Designing a minibinder against an invasion associated locus B family protein

How can a helical binder grip a surface built largely from strands, where greasy and aromatic side chains lie among amides, hydroxyls and charges of both signs? It has to cover the nonpolar parts while leaving the polar groups a partner or access to water. That is the problem posed by our target, an invasion associated locus B family protein from Devosia.

The target sequence, possibly a single domain of the protein: MSISGAWPAIAQEPAARPESPPPAPWGARCASDARAGALDCVVEQRVVVSNTGQLLTAVTVRIPPDTKAPVMMIQTPFGLHLPAGLKVAVDGTAFATLPLQTCDGGGCYAGDAVGSELLAALKRGVTLTITFQDAQQRDIAVPVSLNGFTAAYDKIQ

The starting minibinder, 92 residues long: DEEEEELEELEEAFEEFAEEAEEMEPTPELAYRLLYALQTSMMVVRRALFRGNFRRARAFRRLAYRFQRLAERYEKKNGGFLPGSFRLFFRR

Predicted structure:
Amino acid sequence: MSISGAWPAIAQEPAARPESPPPAPWGARCASDARAGALDCVVEQRVVVSNTGQLLTAVTVRIPPDTKAPVMMIQTPFGLHLPAGLKVAVDGTAFATLPLQTCDGGGCYAGDAVGSELLAALKRGVTLTITFQDAQQRDIAVPVSLNGFTAAYDKIQ
Amino acid sequence: DEEEEELEELEEAFEEFAEEAEEMEPTPELAYRLLYALQTSMMVVRRALFRGNFRRARAFRRLAYRFQRLAERYEKKNGGFLPGSFRLFFRR
Repeated sequence: MSISGAWPAIAQEPAARPESPPPAPWGARCASDARAGALDCVVEQRVVVSNTGQLLTAVTVRIPPDTKAPVMMIQTPFGLHLPAGLKVAVDGTAFATLPLQTCDGGGCYAGDAVGSELLAALKRGVTLTITFQDAQQRDIAVPVSLNGFTAAYDKIQ
Repeated sequence: DEEEEELEELEEAFEEFAEEAEEMEPTPELAYRLLYALQTSMMVVRRALFRGNFRRARAFRRLAYRFQRLAERYEKKNGGFLPGSFRLFFRR
């Protein structure tokens, strides 16, 4: 039954030496994809608990080279009340509620296309808020600063 | 490309396995194969979401759901050996 198939691997950029740039919320990262020789670039913002470093959310936006249509993936901690999904809002305006679609040891994940209205809000807005529920069904709202989003996004398009 | 072909072959193989597993005797070997297929399908969903291949993400999410249901039948019979992390996102 199992196909001999190592998972297709994403080639990851080696960890950079720690020359800390000023802490910008959004960073563009590229890794070579051995197929086709194209760079696979994403912009990402990670929000962590400051005293422990534990992840609260990570938001990535990628522009697939074949469609040129941006896509977003959101990572959350494990252990959430999954039926609530993830609410995506910018500056108080709701854009989506996304189901969590898979989980692993690093957390749970949702993803969707970034429509033109959401993209415009990400470029012009101040705060992206990702809201989910903990195991007790209490709302946890994680603010993600949009400072620097457009500059980082322009680097990957 | 090579990755897309491999994943198409995997999808077909997992569809066939899911159908066969519904008819197979519940053995520990089948339970191990179901757990492997479930874990593999969940990893493919994550990768497909990252790549923006939402058709593939939906296909493997459906497969993961089928494998979870099948594994739960064997778990119920055999005293519960699935890690709790695998039953979580396909609740009704």

All structures and binding effects described here are computed, and none has been measured. Each variant is made from the template, meaning the best design so far, and compared with it.

1. Problem: What does V45Y do in the binder's second helix? Solution: Predicted affinity is far lower. Val45 rests against the target's Gln101 and Thr102, whereas the tyrosine variant cannot be placed reliably. A phenol ring probably needs more room than this strand allows, so valine stays.

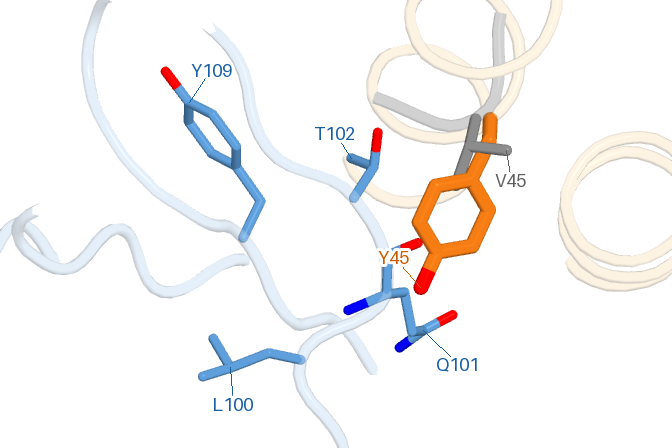
V45Y laid onto the template's pose near target Gln101 and Thr102, with the old side chain gray, the new one orange and target residues blue. In every panel, a dashed line is a polar contact in that particular model; the description keeps to bonds found in a majority of the models.

2. Problem: How does F14W, in the first helix, fare? Solution: Predicted affinity is about the same. Neither ring keeps a lasting contact with the target, which may explain the indifference. The template keeps Phe14.

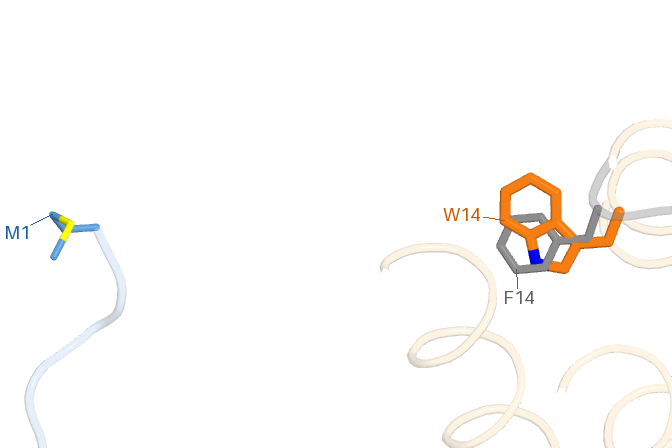
F14W, shown with target Met1.

3. Problem: What follows from R46S in the second helix? Solution: By the model, this variant is far less likely to bind. Arg46 forms a salt bridge with target Asp104 and lies against Tyr109; with serine, no dependable binding arrangement emerges. Serine is uncharged and presumably too short to reach either partner. The swap is dropped.

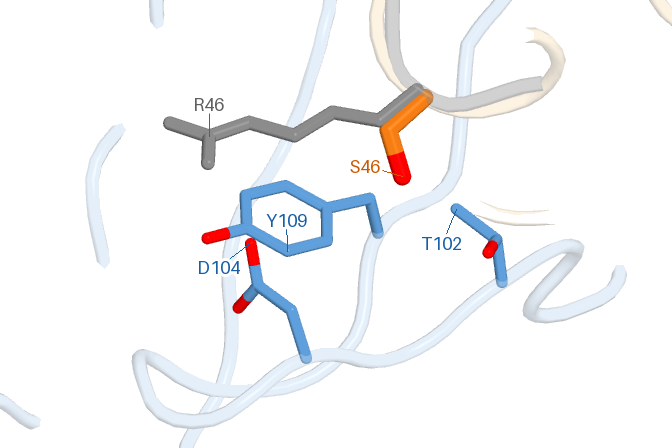
R46S laid onto the template's pose, with target Thr102, Asp104 and Tyr109.

4. Problem: And Y36K, earlier in that helix? Solution: The model finds binding about as likely as before. The chemistry changes considerably, but neither tyrosine nor lysine steadily engages the target. The template is unchanged.

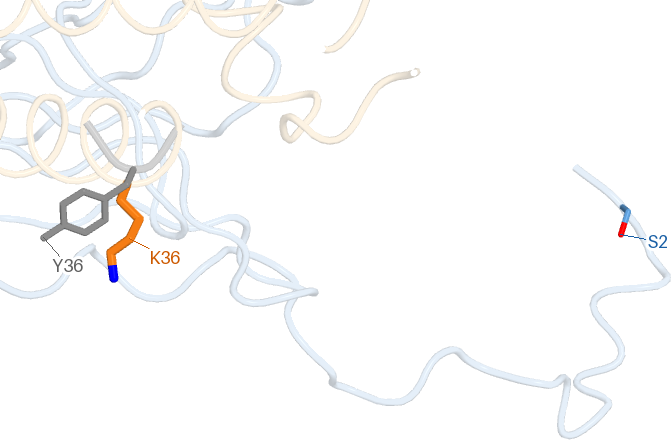
Y36K, shown with target Ser2.

5. Problem: What happens with R46K? Solution: Predicted affinity is higher, and this variant becomes the template. Lysine preserves arginine's salt bridge to target Asp104 and its packing against Tyr109, while adding close contact with Asp104 and a hydrogen bond to Tyr109. Its compact charged tip may suit this pair better than a broad guanidinium group. The gain comes even though binder Arg51 loses a backbone hydrogen bond to target Arg62.

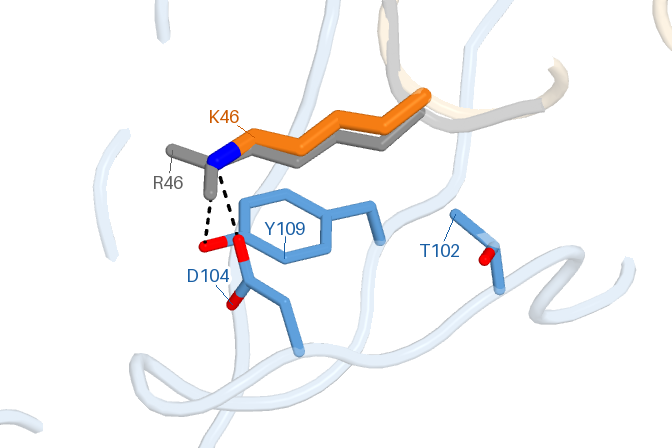
R46K beside target Thr102, Asp104 and Tyr109.

6. Problem: Where does R61H, in the third helix, take us? Solution: The variant is more likely to bind, by the model. Arg61 simply leans on target Gln101; histidine keeps that contact and also hydrogen-bonds to the glutamine's backbone. The shorter, stiffer side chain seems to put a ring nitrogen where the strand offers a partner. His61 joins Lys46 in the template.

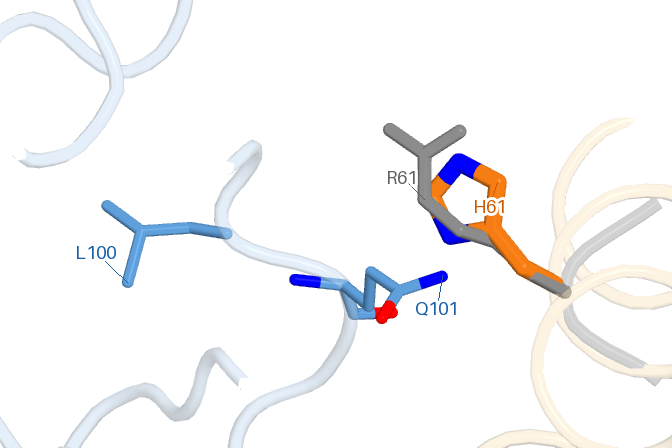
R61H beside target Leu100 and Gln101.

7. Problem: What should we expect from L49W in the second helix? Solution: Binding is much less likely in the model. Leu49 nestles among target Gln101, Tyr109, Ala110 and Gly111, and the tryptophan variant finds no convincing position. The indole is probably too bulky for a spot so close to the strands. Leucine stays.

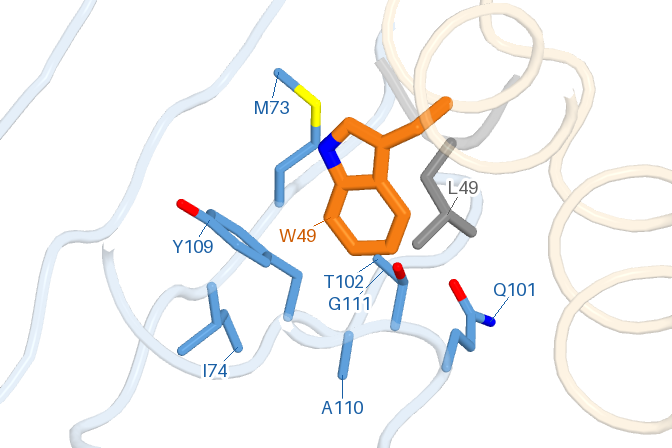
L49W among target residues including Gln101, Tyr109, Ala110 and Gly111.

8. Problem: What do two charge reversals, E3R/R51E, do together? Solution: Predicted affinity hardly moves. In the second helix, Glu51 removes a positive charge near target Arg62, but only grazes that residue and Pro64. In the first, Glu3 had brushed target Arg35, and Arg3 now presses a like charge against it. One repulsion may replace another, or both swaps may matter little. Neither is kept.

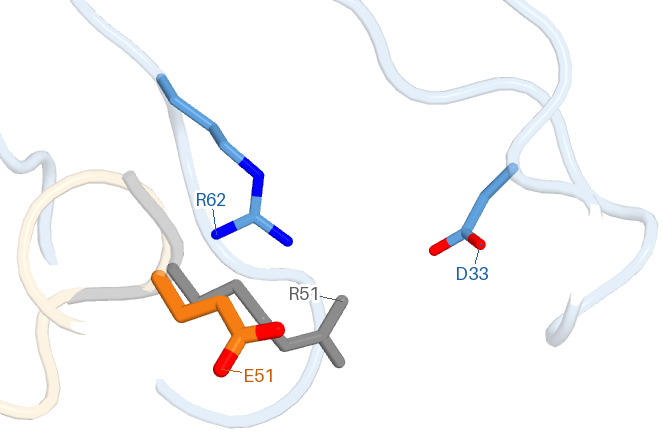
R51E with target Asp33 and Arg62.

9. Problem: How does K46R/G52W compare with the template? Solution: Its predicted affinity is far lower, and it is set aside. Arg46 retains the salt bridge to target Asp104 but lacks the hydrogen bond to Tyr109. In the binder's loop, Gly52 only skims target Val71, whereas tryptophan spreads over Thr60, Arg62, Val71, Met72 and Met73. The binder shifts, gaining contacts that include a salt bridge from its Arg58 to target Asp112, but its Met42 and Val45 let go of target Thr102, and Met42 also leaves Cys103. The new contacts apparently cannot replace that grip, though the swaps' separate shares are unknown.

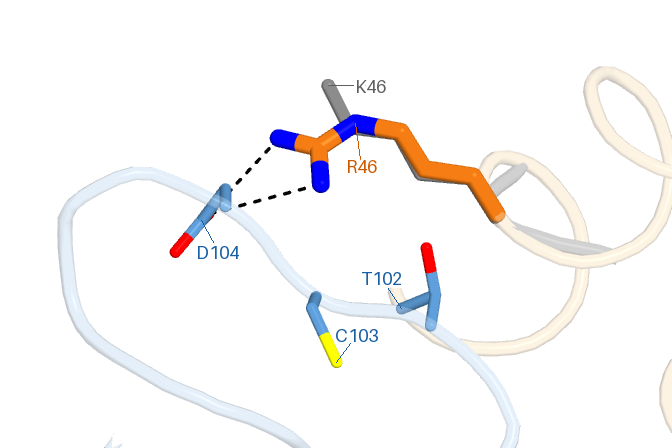
K46R with target Thr102, Cys103 and Asp104, the old binder laid onto the new pose.

10. Problem: What comes of F54K/R58E in the third helix? Solution: The model makes this variant far less likely to bind. Phe54 covers target Val71, Gly111, Asp112 and Ala113; lysine scarcely reaches Asp112, and the binder moves. Position 58 has only a glancing contact with target Gln101 either way. Losing the aromatic cover is a plausible cause, but the charge reversal could contribute. Both swaps are discarded.

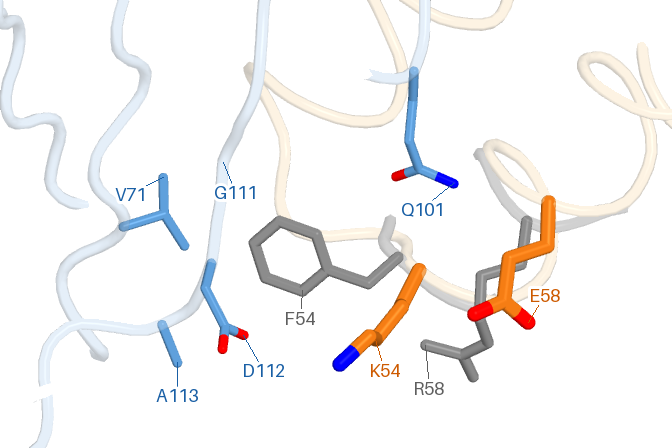
F54K/R58E with target Val71, Gln101, Gly111, Asp112 and Ala113.

11. Problem: What about F50G/G84R, in the second and fourth helices? Solution: Predicted affinity is higher, and both swaps enter the template. Phe50 lay against target Asp40, Val42, Arg62 and Met73, while glycine makes only faint contacts in that area. Binder Lys46 now packs against target Met73 instead of Asp104, keeping its salt bridge, and binder Leu49 loses touch with target Tyr109 and Ala110. Position 84 has no lasting target contact before or after. The contacts do not readily explain the gain. Removing a ring from partly charged surroundings might help, as might replacing a glycine in the fourth helix, but neither swap is tested alone.

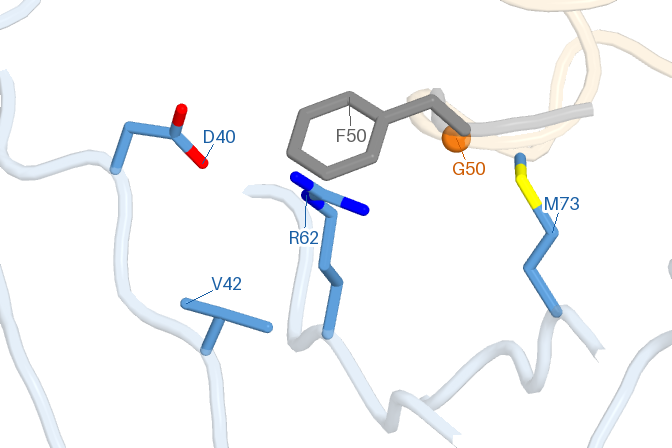
F50G with target Asp40, Val42, Arg62 and Met73.

12. Problem: What is the effect of L88I in the fourth helix? Solution: Predicted affinity stays roughly level. Leu88 just brushes target Leu82, and isoleucine has no persistent contact, so little seems to be at stake. Leu88 remains.

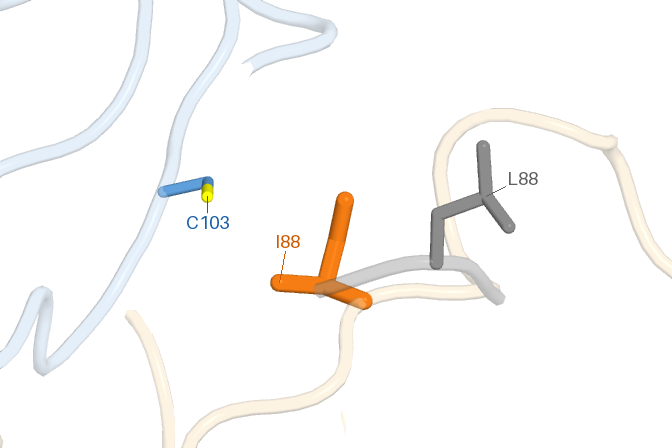
L88I with target Cys103, the old binder laid onto the new pose.

13. Problem: And S85N in the same helix? Solution: By the model, it is about equally likely to bind. Asparagine settles against target Phe78, which serine hardly reaches. A polar amide may gain little from meeting a nonpolar ring, and the template keeps Ser85.

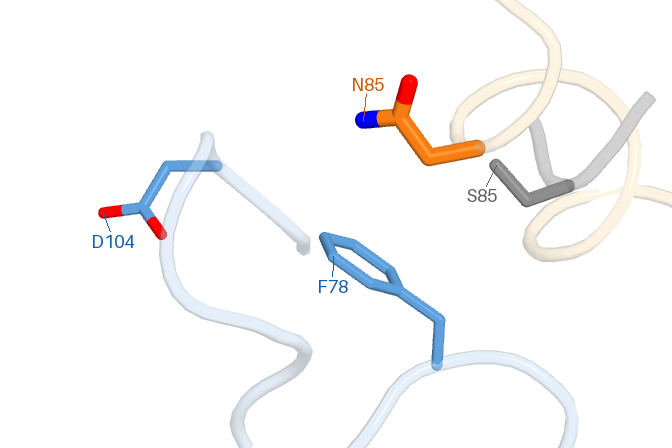
S85N with target Phe78 and Asp104.

14. Problem: How does G52Q/F89L turn out? Solution: Predicted affinity is much lower. In the template, Gly52 sits lightly by target Pro64 and Val71, while Phe89, in the fourth helix, lies along target Leu100, Gln101, Thr102 and Cys103. The variant yields no trustworthy complex. The loop may need glycine's small size or flexibility, or the ring may be missed; this pair cannot tell us which. Neither swap is kept.

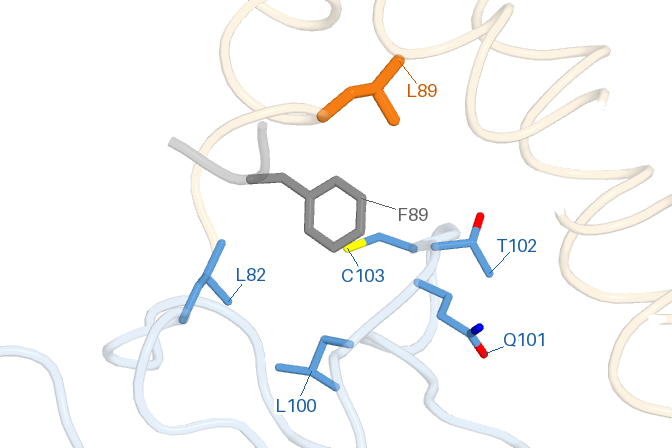
F89L laid onto the template's pose, with target Leu82 and Leu100 through Cys103.

15. Problem: What does L49F do? Solution: This variant is far less likely to bind, by the model. Leu49 now contacts target Gln101 and Gly111, and with phenylalanine the binder's placement becomes uncertain. As with tryptophan, a rigid ring seems a poor fit here, and leucine remains.

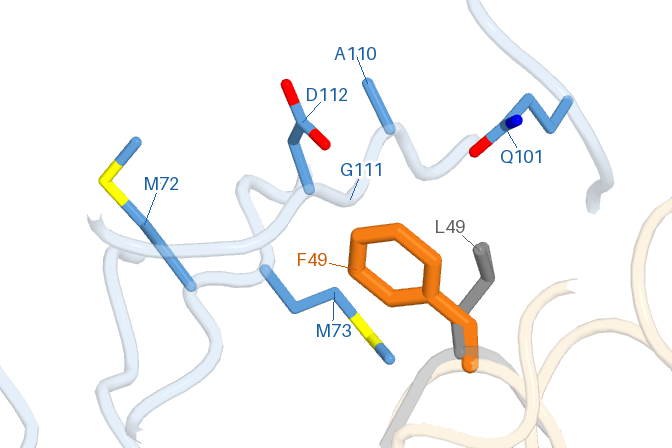
L49F laid onto the template's pose, with target residues including Met73, Gln101 and Gly111.

16. Problem: What happens with F89V? Solution: Predicted affinity is essentially unchanged. Valine gives up the ring's contacts with target Leu100 through Cys103 and merely grazes Leu82. Those contacts therefore appear dispensable, which turns suspicion toward G52Q in variant 14, although leucine at 89 is never tested alone. The template keeps Phe89.

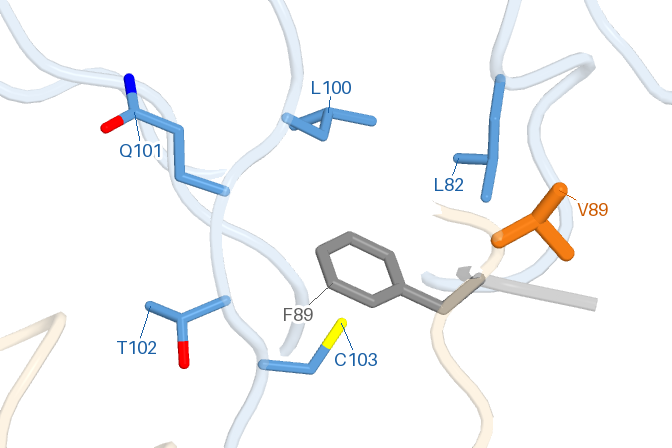
F89V with target Leu82 and Leu100 through Cys103.

17. Problem: How does L49V fare? Solution: Predicted affinity is far lower, and the swap is dropped. Leucine reaches target Gln101 and Gly111, but valine holds no stable contact and the binder changes position. Since a shorter side chain and two aromatic ones all do poorly, this spot probably selects for length and shape as well as greasiness.

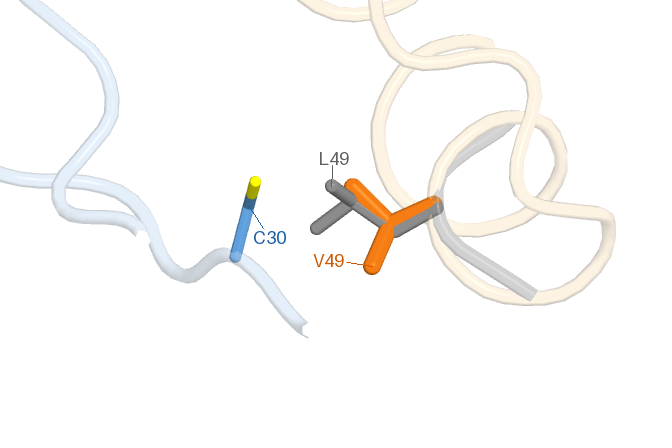
L49V with target Cys30, the old binder laid onto the new pose.

The best design overall is variant 11, which carries R46K/F50G/R61H/G84R and is, by the model, far more likely to bind than the starting design.

Its sequence: DEEEEELEELEEAFEEFAEEAEEMEPTPELAYRLLYALQTSMMVVKRALGRGNFRRARAFHRLAYRFQRLAERYEKKNGGFLPRSFRLFFRR

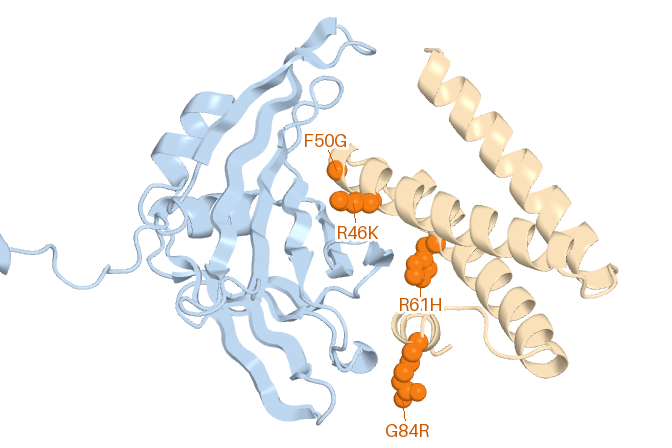
The final complex, with the target pale blue, the binder pale orange and side chains that differ from the start as orange spheres.

So what does this target want from a binder? The confidently predicted interface centres on the target strand from Gln101 to Asp104. Binder Met42 makes a backbone hydrogen bond to target Thr102, with binder Val45 and Leu49 packed alongside. The predictions favor lysine at 46, pairing with target Asp104 and Tyr109, and histidine at 61, bonding to the backbone of target Gln101. Elsewhere, binder Glu6 and Arg51 form salt bridges with target Arg35 and Asp33 respectively, though neither is tested alone.

On the less direct evidence of paired swaps, the predictions also favor Phe54 over the target's Val71 and Ala113, glycine at loop position 52, and Gly50 together with Arg84. Binder positions 14, 36, 85, 88 and 89 tolerate the single swaps tried. The model argues against a bulky ring at 45, a short neutral side chain at 46, trading Leu49 for a ring or a shorter branch, and extra contacts that come at the cost of the grip on the central strand.